# Side-chain swaps in a minibinder against a halobacterial DUF3368 protein

The target is a DUF3368 domain-containing protein from Halobacteria: MREWVFDATPLIYLATVDRLDVVASSPQPVTTERVYEEVVTDGLAAGHVDARRLERFAEASLHVESVAKTPLFERLQSMSALSDADVSVLIHAAETDGIAVMDERAGRSVADVEDIEVHGTAYLLLSCVERGELSADEATTLLDALLDAGWYCAPNLYAKLTTALARLDD

The starting design is an 84-residue minibinder: MFNGLTVEQIKERLLEELDRRYGDDPFADIEASAAFADELAAKAKAVRRQAEAEGTLTDDVLELEEEWFSIAQIYNFIKELFNR

Here is the predicted structure of the unmutated complex.
């Protein structure tokens, strides 16, 4: 079973809407120490309420992996649009033949060049419905909550995504 | 402008191409519709690469690429499921 390596953005949005259970239900969910530092350690220092939710979730349900600064890490780090946390997710996914779960365009562009499998939050919703963890209606409600929380989804993408969710729930 | 089109015109054209061919039943021939979605995503990526090379990159170009990446992932998810 392949690891699903979560970047900060999907964790933050799912924490904001109180649906980290979606992460917990994912196949072999993990994150990296650098992502944990960003969303928990730095978030707590800044007083972000979602950081406490993420801290409790990580203690109960999420494995946090250490990622070494390899030559590949340093090469990806030299790209101008990537944080160390983004790089750590990509490196761990590459090292374990796992799936990087991230929405950030720069990370997906790097993954394409480096042949690292990457999927966004839309894929996460599709997988939940396919696995029977959510109905299409529950996934659409979650999608709407994510949009209300600030996750951007273009109207054409929304239409295509909701059509696919309904098809899977048949 | 890209081949004489604004980013908004490119957005509309790519969607019209996909919907014209596969809009009525996008999953009836999922191999073909996923391959076509991948082709359209590659066109959106090419627009971004051209804008970077010319120094004309805008948020609209980045959003075009991101939207089409996500659309293609949806079709490929359904394709992989049907191949099981």
């Amino acid at each position: 079973m392949r690891e699903w390596v979560f970047d900060a953005t999907p964790l933050i949005y799912l924490a904001t809407v109180d649906r980290l259970d979606v992460v917990a239900s994912s196949p072999q969910p993990v994150t990296t120490e650098r992502v944990y530092e960003e969303v928990v350690t730095d978030g707590l220092a800044a007083g972000h309420v979602d950081a406490r939710r993420l801290e409790r979730f990580a203690e109960a349900s999420l494995h946090v992996e250490s990622v070494a600064k390899t030559p590949l890490f340093e090469r990806l780090q030299s790209m101008s649009a990537l944080s160390d946390a983004d790089v750590s997710v990509l490196i761990h996914a590459a090292e374990t033949d796992g799936i990087a779960v991230m929405d950030e365009r720069a990370g997906r562009s790097v993954a394409d060049v480096e042949d690292i499998e990457v999927h966004g939050t839309a894929y996460l919703l599709l997988s939940c419905v396919e696995r029977g963890e959510l109905s299409a209606d529950e996934a659409t409600t979650l999608l709407d909550a994510l949009l209300d929380a600030g996750w951007y989804c273009a109207p054409n993408l929304y239409a295509k995504l909701t059509t696919a969710l309904a098809r899977l729930d048949d | 402008m890209f081949n004489g089109l604004t980013v908004e015109q490119i957005k509309e054209r790519l969607l019209e191409e996909l919907d014209r061919r596969y809009g009525d039943d996008p999953f009836a021939d999922i191999e073909a519709s996923a391959a076509f979605a991948d082709e359209l995503a590659a066109k959106a990526k090419a627009v971004r690469r051209q804008a970077e090379a010319e120094g004309t990159l805008t948020d609209d170009v980045l959003e075009l690429e991101e939207e089409w990446f996500s659309i293609a992932q949806i079709y490929n998810f359904i394709k992989e499921l049907f191949n099981r």

Every structure and binding outcome here comes from computational prediction, not from measurement. Residues cited with numbers above 100 belong to the target, and the rest to the binder.

The starting design lays its third helix across a mostly helical site. Along that helix, Glu66 pairs with the target's Arg108, Ser70 and Ile71 meet Leu157, and Gln73 hydrogen-bonds to His119 and the Val118 backbone. Ile74 rests against Leu126, Lys160 and Leu161, with Phe77 a turn further on. From the first helix, Leu15 touches Asn156 and Asp19 pairs with Lys160; from the second, Lys45 pairs with Asp112. Phe27 reaches the target from a loop. Each round is compared with the working design, the best sequence so far.

Round 1. Problem: What does tyrosine in place of Glu65, on the third helix, do? Solution: Predicted binding is about the same. Glutamate only grazes the target's Arg105, while tyrosine lies against Asp112 and hydrogen-bonds to it. Elsewhere, Arg48 gains a hydrogen bond to Ser109, but Leu62 leaves Arg105 and Ile71 leaves Leu157, so gains and losses may cancel. Glu65 stays.

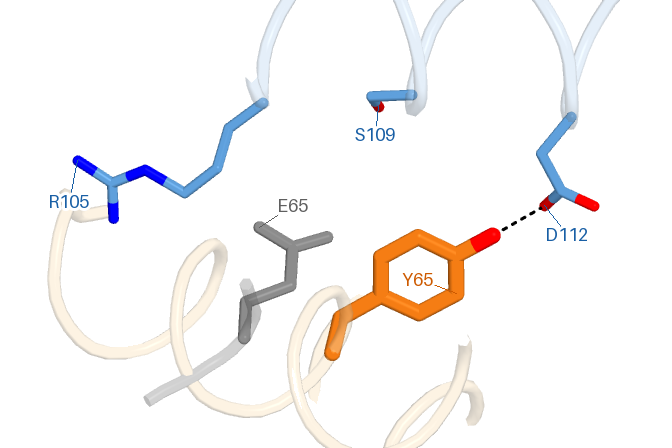
Tyrosine in place of Glu65, with the old side chain gray, the new one orange, and target residues Arg105, Ser109 and Asp112 blue. The close-ups each come from a single predicted structure, whose polar contacts are dashed; some don't hold up in repeat predictions, and the text doesn't count them.

Round 2. Problem: How does isoleucine in place of Glu67, on the same helix, fare? Solution: Predicted affinity hardly changes. Glutamate touches the target's Ala154, whereas isoleucine finds no lasting partner. The binder shifts, losing the Gln73 hydrogen bonds while the backbone at Gly23 and Asp24 bonds to Lys160 and Thr163, which may compensate. The swap is not kept.

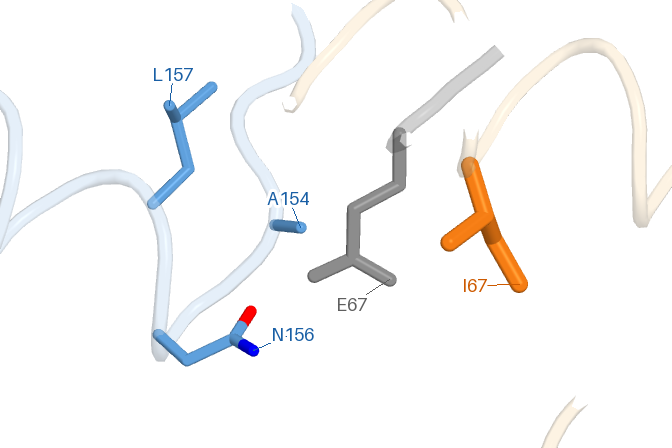
Isoleucine in place of Glu67, with target residues Ala154, Asn156 and Leu157.

Round 3. Problem: What follows from alanine in place of Phe77, late in the third helix? Solution: The swap is predicted to weaken binding. The ring spans the target's Tyr123, Leu126, Ser127, Glu130 and Leu168, but alanine's methyl group reaches only Tyr123. Leu81 and Phe82 pick up contact with Leu168, apparently too little to replace the surface the ring covers. Phe77 remains.

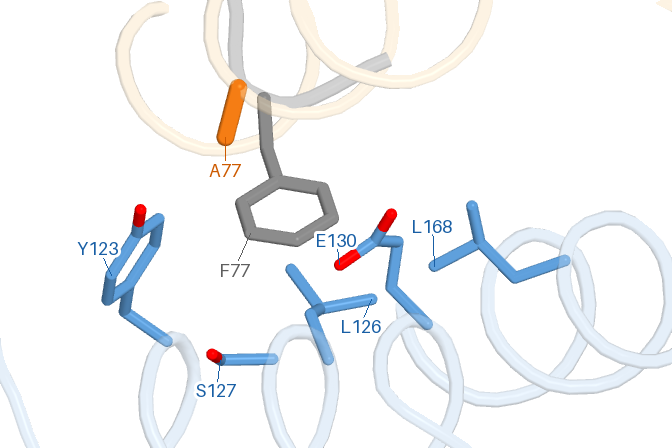
Alanine in place of Phe77, with target residues Tyr123, Leu126, Ser127, Glu130 and Leu168.

Round 4. Problem: What happens with glutamate in place of Leu15, on the first helix, and aspartate in place of Ile74, on the third? Solution: Predicted binding is far weaker. Leu15 ordinarily meets the target's Asn156, and Ile74 meets Leu126, Lys160 and Leu161; the variant cannot be placed reliably at all. Burying a charge between leucines is a plausible cause, but the two swaps are not tested separately. Neither is kept.

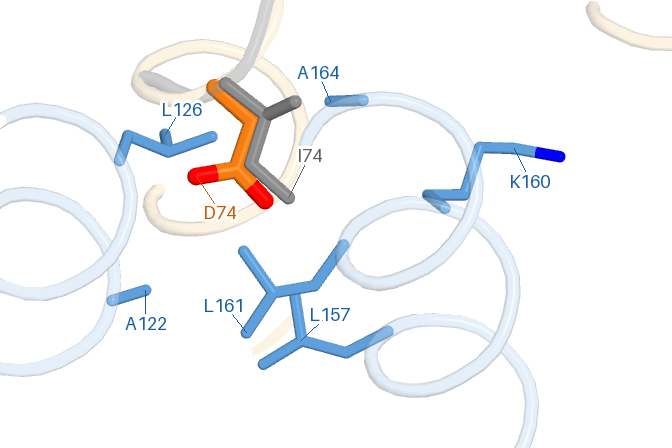
Aspartate in place of Ile74, laid onto the working design's pose, with target residues including Leu126, Lys160 and Leu161.

Round 5. Problem: What is the effect of glutamate in place of Phe69, midway along the third helix? Solution: Predicted binding stays roughly level. Phenylalanine leans on the target's Arg108, and glutamate, despite its complementary charge, scarcely reaches it. The Glu66 salt bridge to Arg108 and the Gln73 bond to His119 also go, so the contacts do not explain why the cost is negligible. Phe69 is retained.

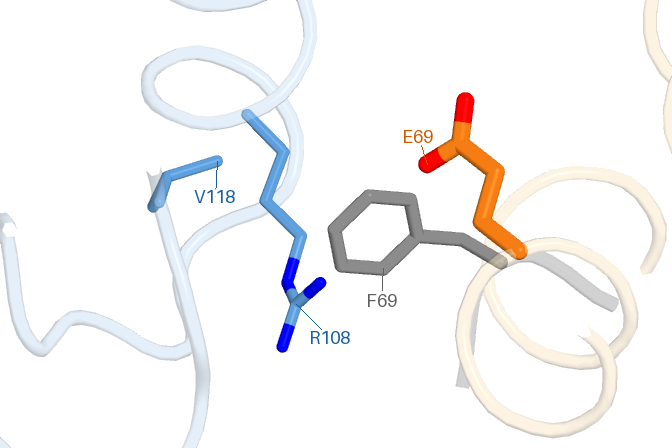
Glutamate in place of Phe69, with target residues Arg108 and Val118.

Round 6. Problem: How does the design respond to glutamine in place of Phe27, in the loop after the first helix? Solution: Predicted affinity decreases sharply. Phenylalanine lies against the target's Ala164 and Arg167, and with glutamine no dependable bound arrangement emerges. A flat ring can cover both a methyl group and an arginine side chain, so it probably anchors the loop as a flexible amide cannot. Phe27 stays.

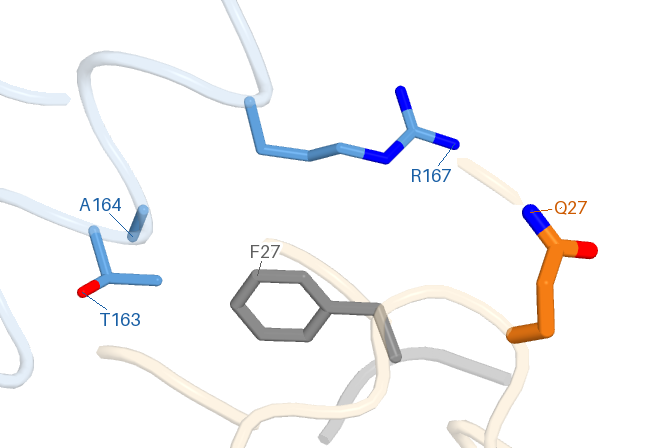
Glutamine in place of Phe27, laid onto the working design's pose, with target residues Thr163, Ala164 and Arg167.

Round 7. Problem: What does aspartate in place of Ser70, on the third helix, do? Solution: It is predicted to strengthen binding. Aspartate keeps serine's contact with the target's Leu157 and adds a salt bridge to Arg108, which Glu66 gives up. Phe69 also comes against Val118. Position 70 may simply be the better place from which to offer this arginine a negative charge. Asp70 enters the working design.

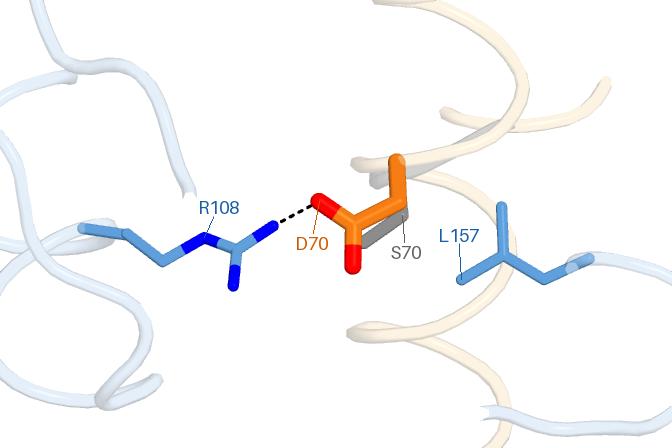
Aspartate in place of Ser70, with target residues Arg108 and Leu157.

Round 8. Problem: What comes of tryptophan in place of the neighbouring Ile71? Solution: The swap is predicted to impair binding severely. Isoleucine sits against the target's Leu157, while the tryptophan variant has no trustworthy placement from which to read contacts. Both side chains are hydrophobic, so the likely difficulty is fitting a bulky double ring into this space. Ile71 is kept.

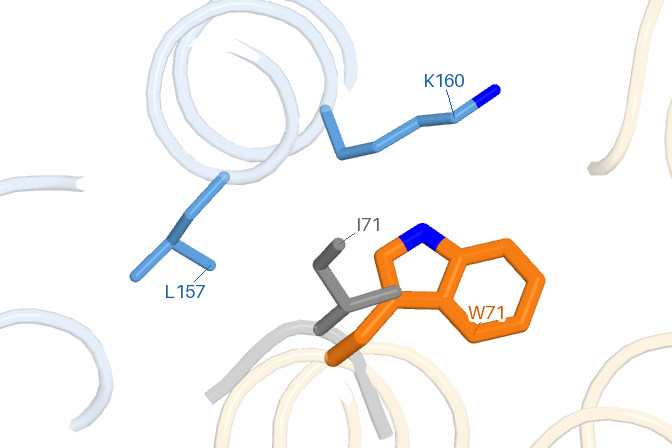
Tryptophan in place of Ile71, with target residues Leu157 and Lys160.

Round 9. Problem: How do glutamine in place of Ile74 and leucine in place of Phe77 fare together? Solution: Predicted binding is much weaker. The original residues share the target's Leu126 and extend to Leu161 and Leu168 respectively; the variant's position is uncertain. Adding polarity and removing a ring could each spoil this nonpolar patch, and their shares cannot be separated. Both swaps are dropped.

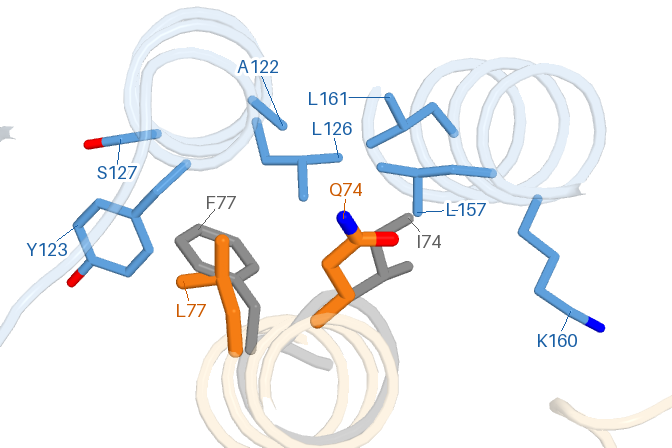
Glutamine in place of Ile74 and leucine in place of Phe77, with target residues including Tyr123, Leu126 and Leu161.

Round 10. Problem: What about isoleucine in place of Phe77, by itself? Solution: Predicted affinity decreases greatly. Isoleucine keeps the target's Tyr123 and Leu126 and adds His119, but loses Ser127, Glu130 and Leu168. New salt bridges from Asp25 and Glu66 do not rescue it. Taken with alanine, this suggests that the site needs the ring's shape and reach as well as its nonpolar character. Phe77 stays.

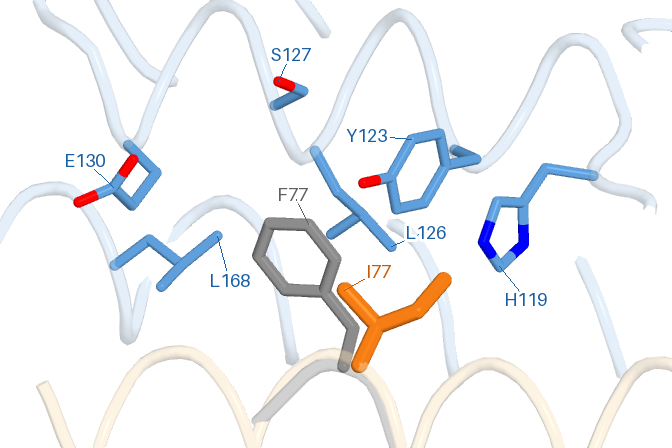
Isoleucine in place of Phe77, with target residues including His119, Tyr123, Leu126 and Leu168.

Round 11. Problem: What follows from serine in place of Glu66, on the third helix? Solution: Predicted binding is stronger. In the working design, glutamate rests against the target's Arg105 without a salt bridge. Serine hydrogen-bonds to Arg108 through both side chain and backbone, while Gln73 trades its His119 bond for contact with Tyr123. A small neutral residue may help hold Arg108 without crowding Asp70 with another negative charge. Ser66 is carried forward.

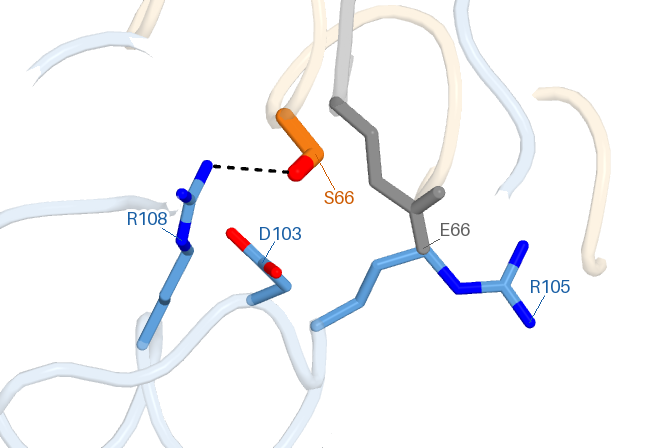
Serine in place of Glu66, with target residues Asp103, Arg105 and Arg108.

Round 12. Problem: What happens with aspartate in place of Phe27 and asparagine in place of Arg84, at the chain's end? Solution: The pair is predicted to weaken binding greatly. Aspartate forms a salt bridge with the target's Arg167 but gives up the ring's packing against Thr163, Ala164 and Arg167. Asparagine loses the bridge from Arg84 to Glu130. Round 6 makes the missing ring a suspect, though either swap could contribute. Neither is adopted.

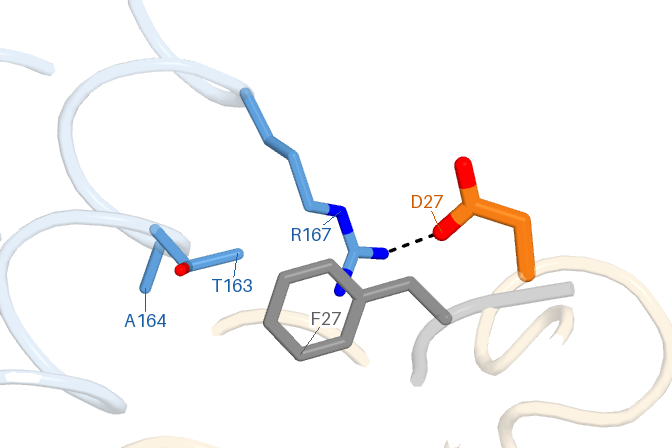
Aspartate in place of Phe27, with target residues Thr163, Ala164 and Arg167.

Round 13. Problem: What is the effect of glutamate in place of Gln73 and serine in place of Tyr75, both on the third helix? Solution: Predicted affinity decreases steeply. Glutamate bonds to the target's His119 but loses the Val118 backbone, perhaps because it cannot donate a hydrogen bond. Serine replaces tyrosine's packing against Lys160 with a hydrogen bond, and Asp19 and Ile74 lose their interactions with that lysine. The damage could arise at either position, and the working design is unchanged.

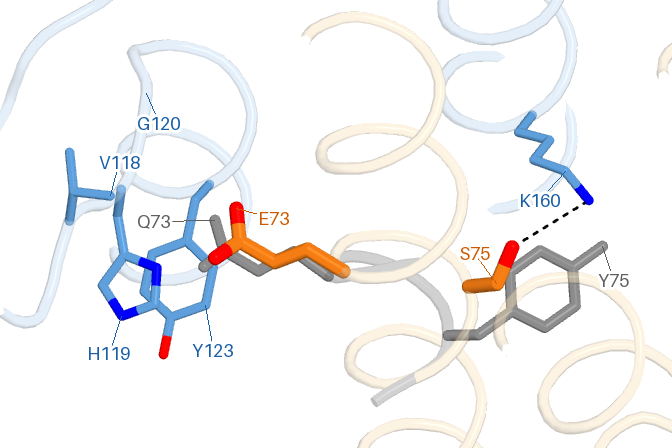
Glutamate in place of Gln73 and serine in place of Tyr75, with target residues including Val118, His119 and Lys160.

Round 14. Problem: How does isoleucine in place of Phe77 fare alongside lysine in place of Phe82, near the third helix's end? Solution: Predicted binding is far weaker. Isoleucine misses the target's Ser127 and Leu168, and lysine puts a positive charge beside Arg167, where Phe82 had packed. Repulsion may add a penalty, but isoleucine alone is already very costly in round 10. Both phenylalanines remain.

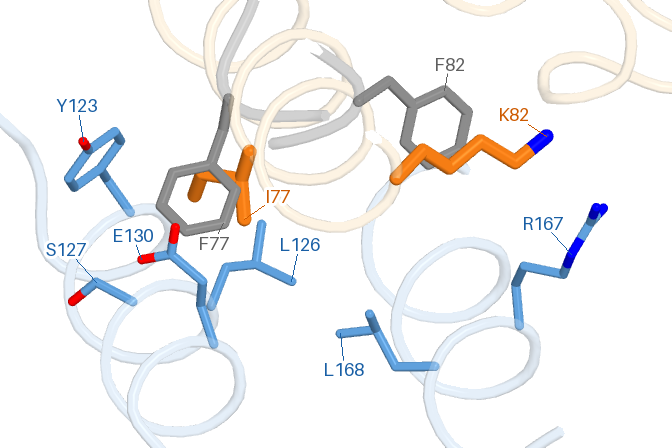
Isoleucine in place of Phe77 and lysine in place of Phe82, with target residues including Tyr123, Leu126, Glu130 and Arg167.

Round 15. Problem: What does phenylalanine in place of Gln73 do? Solution: It is predicted to impair binding heavily. The ring still touches the target's His119 and Tyr123 but cannot hydrogen-bond to the Val118 backbone. Ser66 also loses its side-chain bond to Arg108, and Glu65 comes near the like-charged Asp112. Both replacements for Gln73 forfeit the Val118 bond, suggesting that the amide suits this pose. Gln73 is retained.

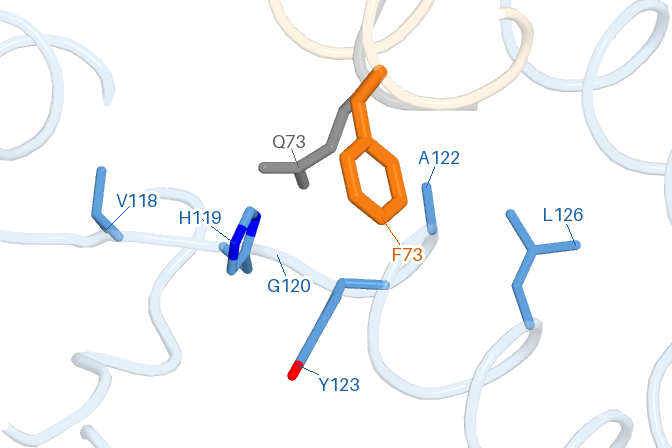
Phenylalanine in place of Gln73, with target residues including Val118, His119 and Tyr123.

Round 16. Problem: What comes of asparagine in place of Leu15, on the first helix, and valine in place of Leu81, on the third? Solution: Together they are predicted to improve binding. Asparagine keeps leucine's contact with the target's Asn156 and adds a hydrogen bond. Valine stays against Glu130 and also meets Leu168, while Gln73 regains its His119 bond and leaves Tyr123. Either the polar pairing or the added nonpolar contact could account for the gain. Both swaps join the working design.

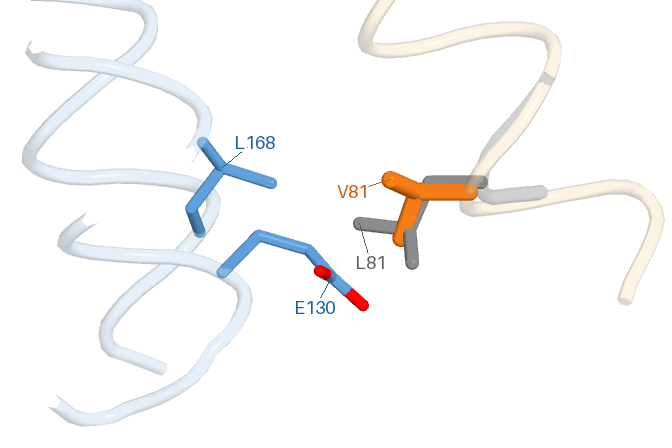
Valine in place of Leu81, with target residues Glu130 and Leu168.

The best design overall carries Asn15, Ser66, Asp70 and Val81. Its predicted binding is far stronger than that of the start, and its interface is modelled with confidence.

Its sequence is: MFNGLTVEQIKERLNEELDRRYGDDPFADIEASAAFADELAAKAKAVRRQAEAEGTLTDDVLELESEWFDIAQIYNFIKEVFNR

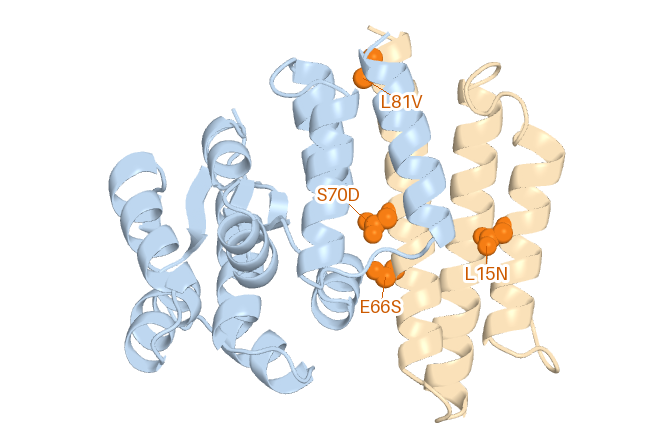
The final complex, with the target pale blue, the binder pale orange, and side chains that differ from the start as orange spheres.

Against this target, the predictions favor a helix with a closely fitted nonpolar face. That means phenylalanine at binder position 77, spanning the target's Tyr123, Leu126 and Leu168, and a moderately sized isoleucine at 71 against Leu157. Ile74 appears to belong with them, although it is changed only alongside other residues. A second ring, Phe27, is favored over Thr163, Ala164 and Arg167.

Around that face, the predictions favor well-placed polar groups: aspartate at 70 and serine at 66 for the target's Arg108, and glutamine at 73 for the Val118 backbone. Asn15 and Val81 are favored as a pair, while positions 65, 67 and 69 each tolerate the one alternative tried. The predictions disfavor removing the ring at 27 or 77, putting a bulky aromatic at 71 or 73, and probably bringing polarity into 74. In these variants, new salt bridges do not make up for losing either anchoring ring.